# Tuning a nanobody against a YgiT-type zinc finger

The target is a YgiT-type zinc finger from Bacillota.

Target sequence: MNCFVCRGWMKEEKTAFMVEIDKQIIIVKNVPSRRCTQCGETTYADDVAHELERIVNELRKSPVEVSIVDYEAKPAA

Starting nanobody, numbered sequentially rather than by an antibody scheme: EVQLLESGGGEVQPGGSLRLSCAASGFTYRFYRESWYRQAPGKQREWVSTIDVQGELYYAESVKGRFTISRDNAKNTLYLQMSSLRAEDTAVYYCAKRPAGYIESYYDGDAGIYWGQGTLVTVKP

Predicted structure:
Amino acid sequence: MNCFVCRGWMKEEKTAFMVEIDKQIIIVKNVPSRRCTQCGETTYADDVAHELERIVNELRKSPVEVSIVDYEAKPAA
Amino acid sequence: EVQLLESGGGEVQPGGSLRLSCAASGFTYRFYRESWYRQAPGKQREWVSTIDVQGELYYAESVKGRFTISRDNAKNTLYLQMSSLRAEDTAVYYCAKRPAGYIESYYDGDAGIYWGQGTLVTVKP
Repeated sequence: MNCFVCRGWMKEEKTAFMVEIDKQIIIVKNVPSRRCTQCGETTYADDVAHELERIVNELRKSPVEVSIVDYEAKPAA
Repeated sequence: EVQLLESGGGEVQPGGSLRLSCAASGFTYRFYRESWYRQAPGKQREWVSTIDVQGELYYAESVKGRFTISRDNAKNTLYLQMSSLRAEDTAVYYCAKRPAGYIESYYDGDAGIYWGQGTLVTVKP
């Protein structure tokens, strides 16, 4: 209910997760998220966070500099 | 080594203006949420404003219309332009950065957040 940053209302929505690791840019679209309606702070349920880590780690095996994927169409392990 | 250094605080009359700056150095990530917080004596630190990775701007209700957050990427500096200042705005103001790609949620403490040392803003009664 309350955002831990600003105590605003949390809303479920799909958001883009973006990270840069070792000059590799990874964007995962449509991630099931909770996002604060006041400050935009984004959190994830534990199972989603673990899946994001798996997706990012798989994409990092590739030598490409930029990857953009959909959470629901994530790469096979 | 990462550092955040705030400046621009001082004393001001009610209705006055100040511009806070936060110079960042040593950061190698590109995708940060950048924020201002404030803490009045004896009170908990409260969120003031954020600029996110996409450039979207967020403000606490108590400062909307009076404060403007902005960023100069060439100087790696975050700003808070404060106008129409009131006694209730008196606080130590902190800038903060959190990686946008932080995938492990952690509700307690300051894990994953880099903080500056703060700059004092005093609005005289």

None of these binders has been made or assayed, so every structure and outcome is a prediction.

## CDR1 and the target strand around Glu20

What does Y29F do to the starting design, our first parent? The binder's Tyr29 rests against target Glu20. The variant is less likely to bind, by the model, and is dropped. Phe29 still meets Glu20, and binder Arg98 gains contact with target Glu41, so the contacts offer little explanation. Position 29 may prefer a polar tip.

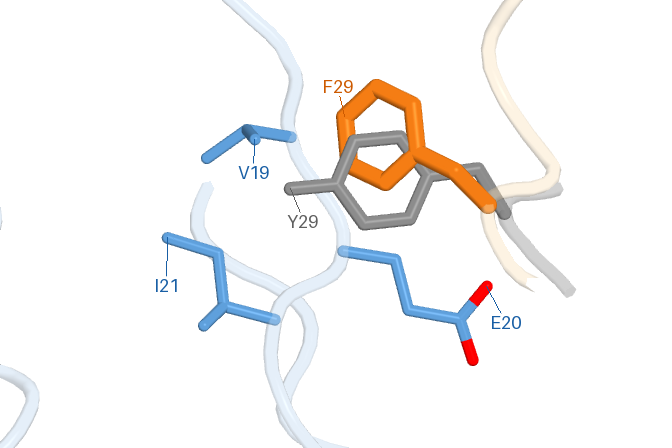
Y29F beside target Val19, Glu20 and Ile21, with the old side chain gray, the new one orange and target residues blue. In every panel, a dashed line is a polar contact in that particular model; a bond that most other predictions lack is treated as absent in the text.

How does F31V fare? The binder's Phe31 lies across target Met18, Val19, Glu20 and Ile25. By the score, this trial is far inferior. The model cannot place the binder reliably, perhaps because valine is too short to cover this largely hydrophobic patch.

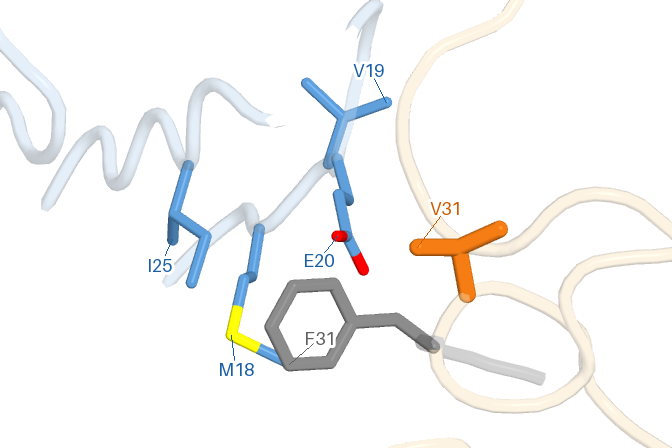
F31V with target Met18, Val19, Glu20 and Ile25.

## The CDR2 and CDR3 contacts

What comes of I103F+E104D in CDR3? Ile103 touches target Phe17, Leu52 and Glu53, while Glu104 has no lasting partner. The pair is about level by the score, so the parent stays. Phe103 keeps Phe17 and Leu52, and Asp104 grazes target Ala49, suggesting an even trade.

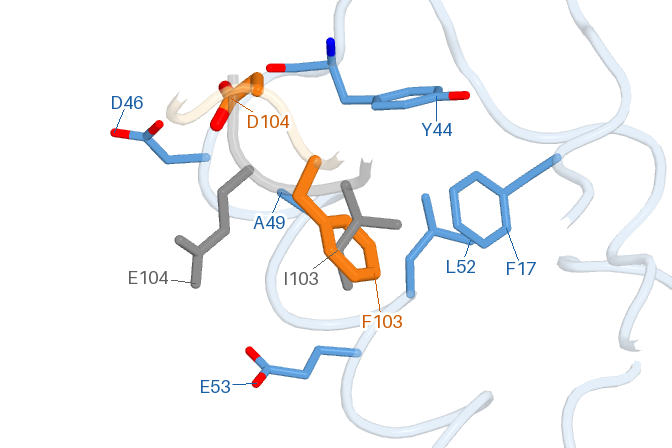
I103F+E104D near target Phe17, Ala49, Leu52 and Glu53.

And Q54F+I103F? Gln54, in CDR2, only brushes target Met18, and Ile103 meets Phe17, Leu52 and Glu53 as before. This design is more likely to bind, by the model, and becomes the parent. Phe54 covers target Ala16 and Met18, and Phe103 adds Ala49, although binder Asp52 loses its salt bridge to target Arg35. Extra hydrophobic burial probably helps, but neither substitution is tested alone.

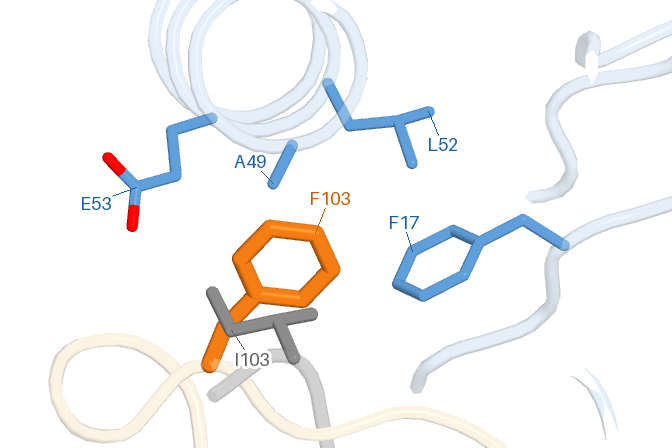
I103F among target Phe17, Ala49, Leu52 and Glu53, with the old binder laid onto the new pose.

Where does Y58R+F103L lead? Tyr58, in CDR2, hydrogen-bonds to target Arg35 and lies along Gln38, Cys39 and Gly40, while Phe103 sits on the target's Phe17 patch. The result is inferior by the score. Arg58 bonds to the backbone of target Thr37 and Gln38 but brings its positive charge close to Arg35. Leu103 loses target Glu53, which bonds to binder Ser105 instead. Repulsion, the smaller side chain at 103, or both could be responsible.

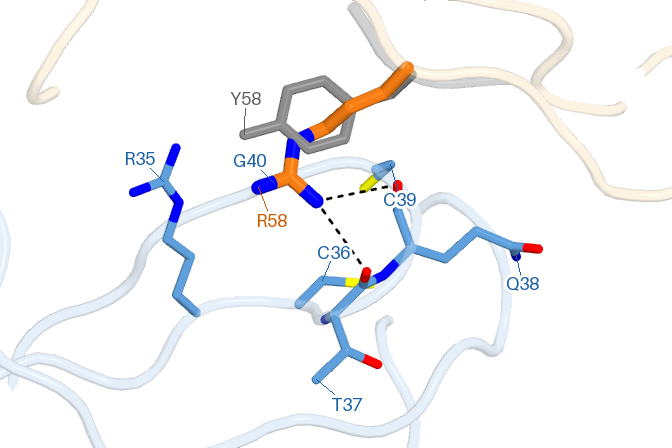
Y58R beside the target stretch from Arg35 to Gly40.

## Around target Glu41 and Glu20

Does R98V matter? In this parent, Arg98 of CDR3 makes only glancing contact with target Val5 and Glu41. The model finds the variant far less likely to bind and gives it no dependable placement. Such light contacts do not explain the drop, but Arg98 forms a salt bridge with Glu41 in the starting design, so its charge may count.

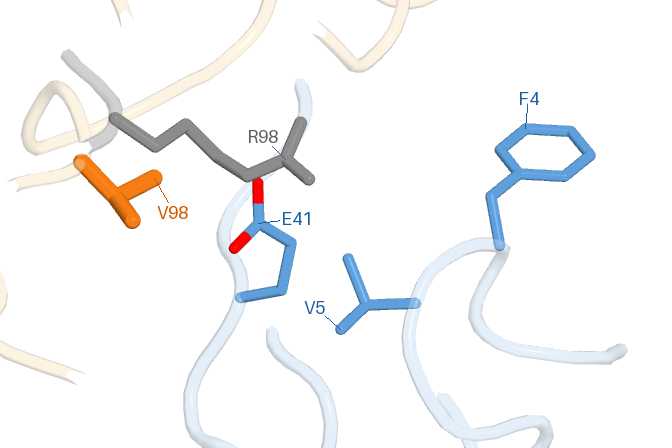
R98V with target Phe4, Val5 and Glu41.

What follows from R33G in CDR1? Arg33 pairs with target Glu41 and hydrogen-bonds to the backbone of Cys39 and Gly40. Glycine is far inferior by the score. No clear binding arrangement emerges, plausibly because those anchors disappear and the loop becomes more flexible.

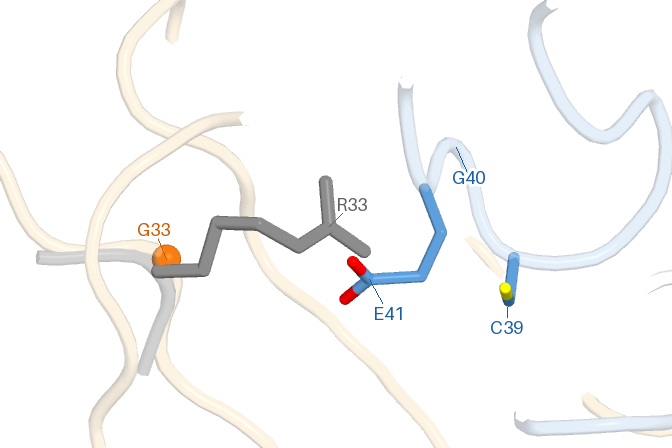
R33G with target Cys39, Gly40 and Glu41.

What about Y29I+R30S? Both binder residues face target Glu20, Tyr29 leaning on it and Arg30 forming a salt bridge. Binding becomes far less likely, by the model. The geometry of the complex is left uncertain, and the cost of losing the ring cannot be separated from that of losing the charge.

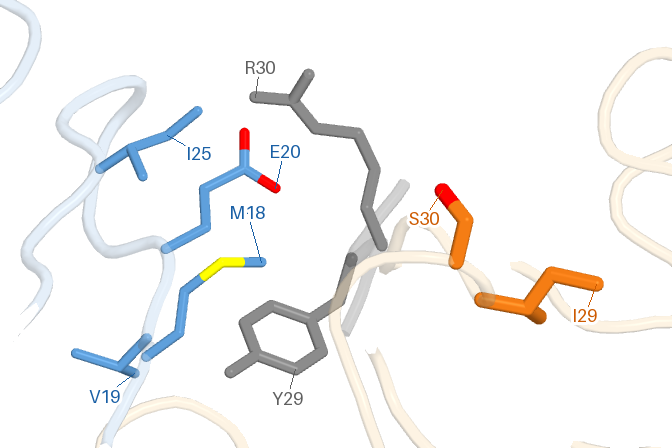
Y29I+R30S near target Met18, Val19, Glu20 and Ile25.

How does R33S compare with the parent? It puts a small polar group where Arg33 reaches target Cys39, Gly40 and Glu41. The score marks it far inferior, and the binder finds no convincing position. Together with the glycine trial, this suggests that the site needs arginine's reach and charge.

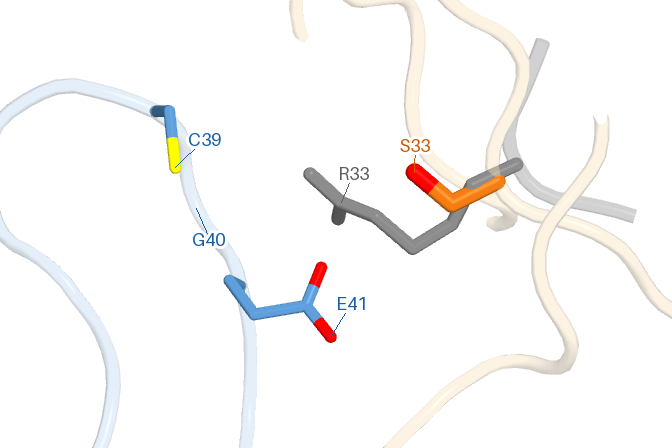
R33S with target Cys39, Gly40 and Glu41.

What is the effect of R30N, at the binder's salt bridge to target Glu20? This variant is less likely to bind, by the model. Asn30 holds nothing consistently and the binder moves, bringing its Phe103 to target Tyr44 and its Ser105 to target Asp46. Those additions apparently do not repay the lost charge pair.

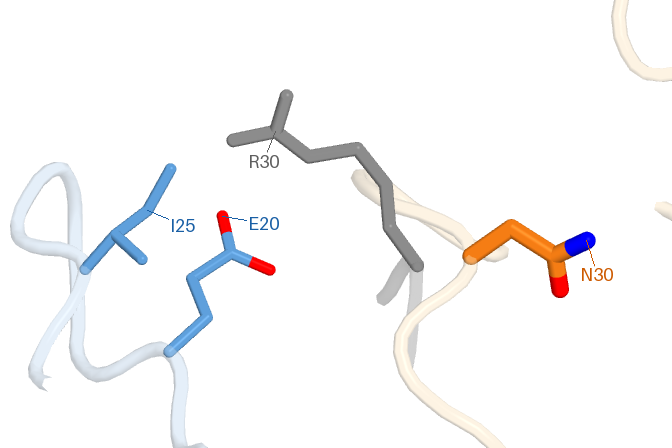
R30N beside target Glu20 and Ile25.

## Across the loops and their margins

How does the model judge Y29F+F54Q? Binder Tyr29 contacts target Glu20, and Phe54 covers target Ala16 and Met18. The combination is far inferior by the score. Phe29 adds target Ile21, while Gln54 hardly reaches Met18. The binder resettles, restoring its Asp52 salt bridge and pairing its Tyr102 backbone with target Thr42 and Tyr44, though Phe103 leaves Glu53. The drop exceeds that of Y29F alone on the earlier parent, hinting that the ring at 54 matters.

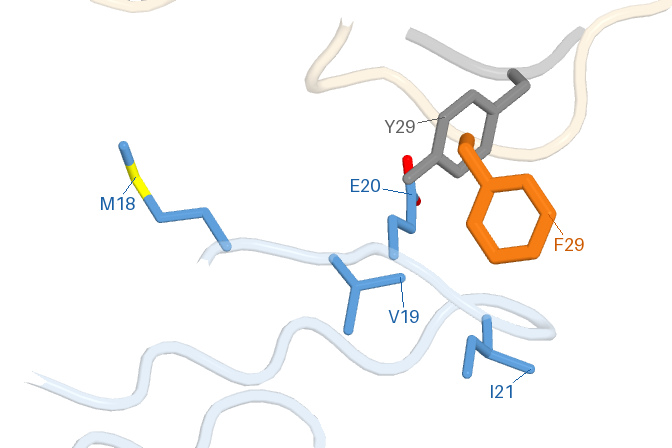
Y29F with target Met18, Val19, Glu20 and Ile21.

What happens with Y58V+R98K? Binder Tyr58 engages target Arg35 and Gln38 through Gly40, while Arg98 skims target Val5 and Glu41. By the model, this design is far less likely to bind. It yields no trustworthy complex, so keeping a positive charge at 98 is not enough here, though either substitution could be at fault.

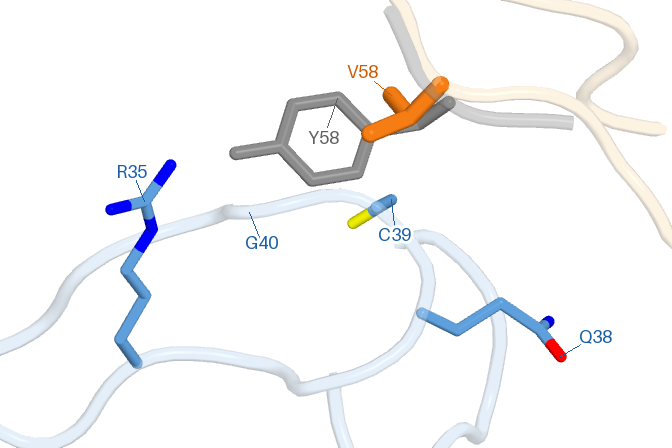
Y58V with target Arg35, Gln38, Cys39 and Gly40.

Does D108S make a difference? Asp108, in CDR3, has no regular contact with the target. The variant is about as likely to bind as the parent, by the model, and is not kept. Ser108 is equally unengaged, which may explain the tolerance, although binder Phe103 slips off target Leu52.

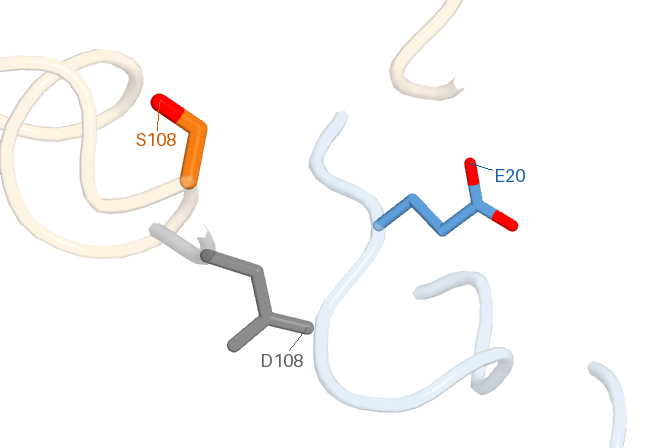
D108S and target Glu20, with the old binder superposed on the new pose.

Does L57I make one? Leu57, in CDR2, likewise lacks a consistent target partner. This substitution is superior by the score and joins the parent. Ile57 does not engage the target either, but binder Arg33 now nestles against target Glu41. A beta-branched residue might steady the strand next to Tyr58, though the contacts give no direct explanation.

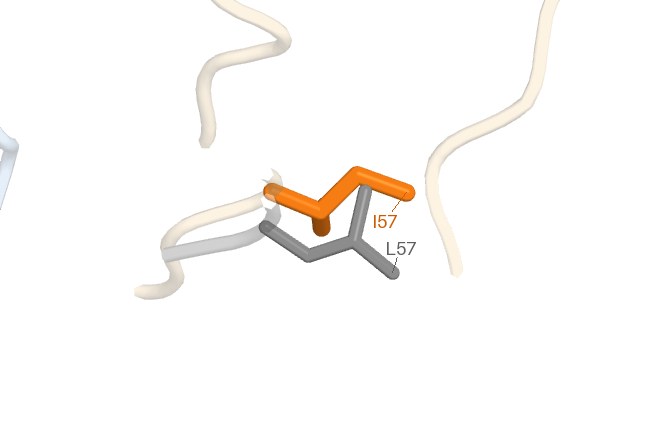
L57I, with no target residue near enough to draw.

What does the neighboring substitution Y58G bring? Tyr58 still bonds to target Arg35 and covers Gln38, Cys39 and Gly40. The model rates binding as far less likely and cannot settle on a complex. Glycine probably leaves that surface bare and loosens the binder's backbone.

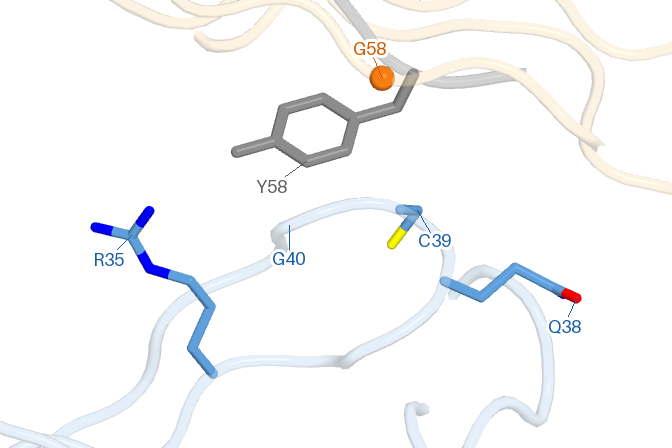
Y58G with target Arg35, Gln38, Cys39 and Gly40.

## The Met18 and Glu20 strand, and the CDR3 flank

How do the aliphatic residues of R30L+F54I perform? In this parent, binder Arg30 forms salt bridges with target Glu20 and Glu65, bonds to the Lys23 backbone and touches Ile25. Phe54 covers target Ala16 and Met18. The pair proves far inferior by the score. Leu30 retains contact with Glu20 and Ile25 but cannot form salt bridges, and Ile54 reaches only Met18. The binder repositions, gaining contacts with target Val19 but losing the backbone bond between its Gly101 and Met18. Both substitutions may contribute.

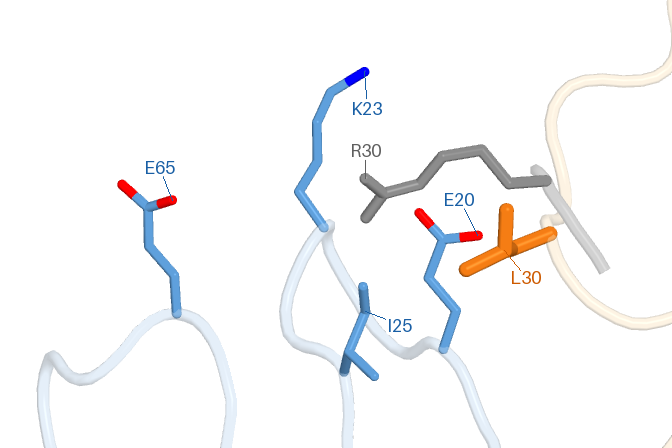
R30L among target Glu20, Lys23, Ile25 and Glu65.

What does Y29K do where the binder's tyrosine leans on target Glu20? It makes binding more likely, by the model, and is carried forward. Lys29 still lies against Glu20 and also hydrogen-bonds to its backbone, while the backbone of binder Phe31 gains a bond to the same residue. A flexible, positive hydrogen-bond donor seems to suit this acidic spot, consistent with the poorer showing of phenylalanine.

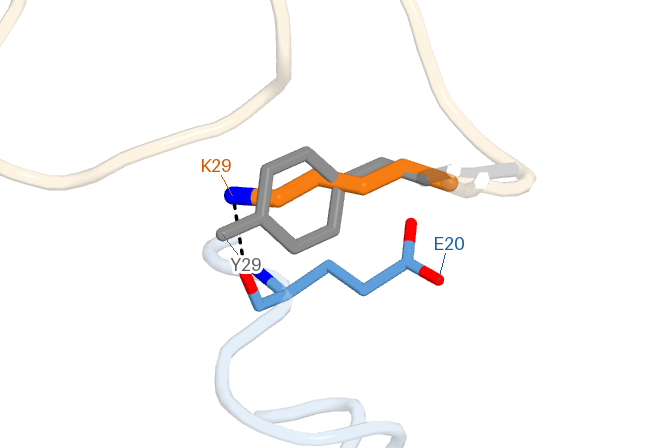
Y29K beside target Glu20.

What about S105Y in CDR3? Ser105 lightly touches target Tyr44 and Ala49. The score is essentially unchanged, and the parent stays. Tyr105 finds no lasting partner, so its extra bulk seems to go unused.

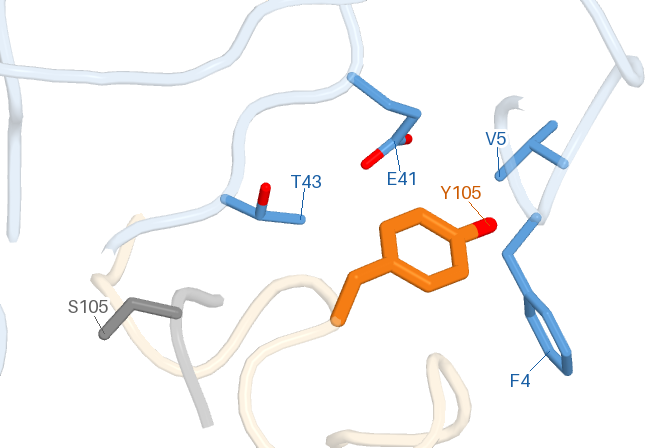
S105Y with target Phe4, Val5, Glu41 and Thr43, the old binder overlaid on the new pose.

How does F54Y+Y102H turn out? Binder Phe54 now contacts target Ala16, Met18 and Ile27, while Tyr102 has no stable hold on the target. The design is inferior by the score and is set aside. Tyr54 bonds to the Ala16 backbone and trades Ile27 for target Arg35, and His102 stays unengaged. Binder Asp52 and Tyr58 gain bonds to Arg35, but Lys29 and Phe31 each lose an interaction with Glu20, and binder Glu61 loses its bond to target Gln38. That exchange may be unfavorable, though neither substitution can be singled out.

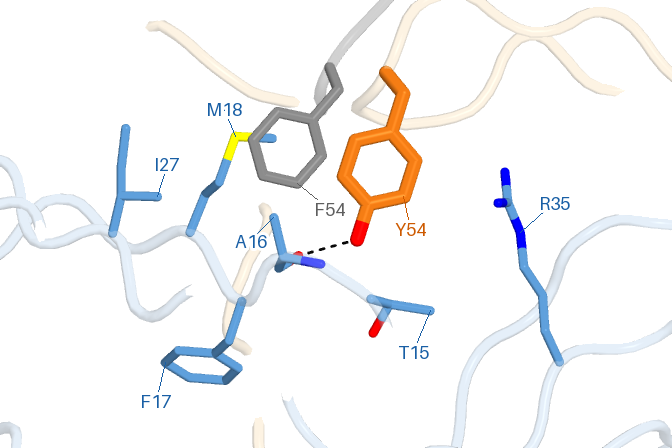
F54Y near target Ala16, Met18, Ile27 and Arg35.

## The whole interface

The best design carries Y29K+Q54F+L57I+I103F. By the model, it is far more likely to bind than the start, and its interface is predicted with confidence.

Its sequence: EVQLLESGGGEVQPGGSLRLSCAASGFTKRFYRESWYRQAPGKQREWVSTIDVFGEIYYAESVKGRFTISRDNAKNTLYLQMSSLRAEDTAVYYCAKRPAGYFESYYDGDAGIYWGQGTLVTVKP

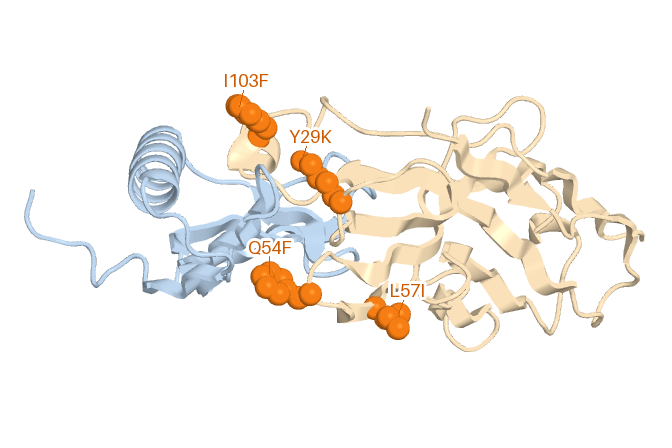
The final complex, with the target pale blue, the binder pale orange and the side chains that differ from the start as orange spheres.

The predictions favor long, positive side chains facing the target's glutamates: binder Lys29 and Arg30 at Glu20, and Arg33 and Arg98 at Glu41. They also favor aromatic rings, with Phe31 and probably Phe54 around target Met18, and Tyr58 along target Gln38 to Gly40. Isoleucine is preferred at 57, apparently indirectly, while the value of Phe103 remains unresolved. The framework's Tyr37 and Trp47 meet target Val5, and Gly101 pairs with the Met18 backbone, though no trial varies them.

The model disfavors shrinking the rings at 31 and 58, neutralizing the arginines at 30, 33 and 98, removing the polar tip at 29 and, possibly, placing a positive charge beside target Arg35. Binder positions 105 and 108 accept the substitutions tried, with no predicted gain.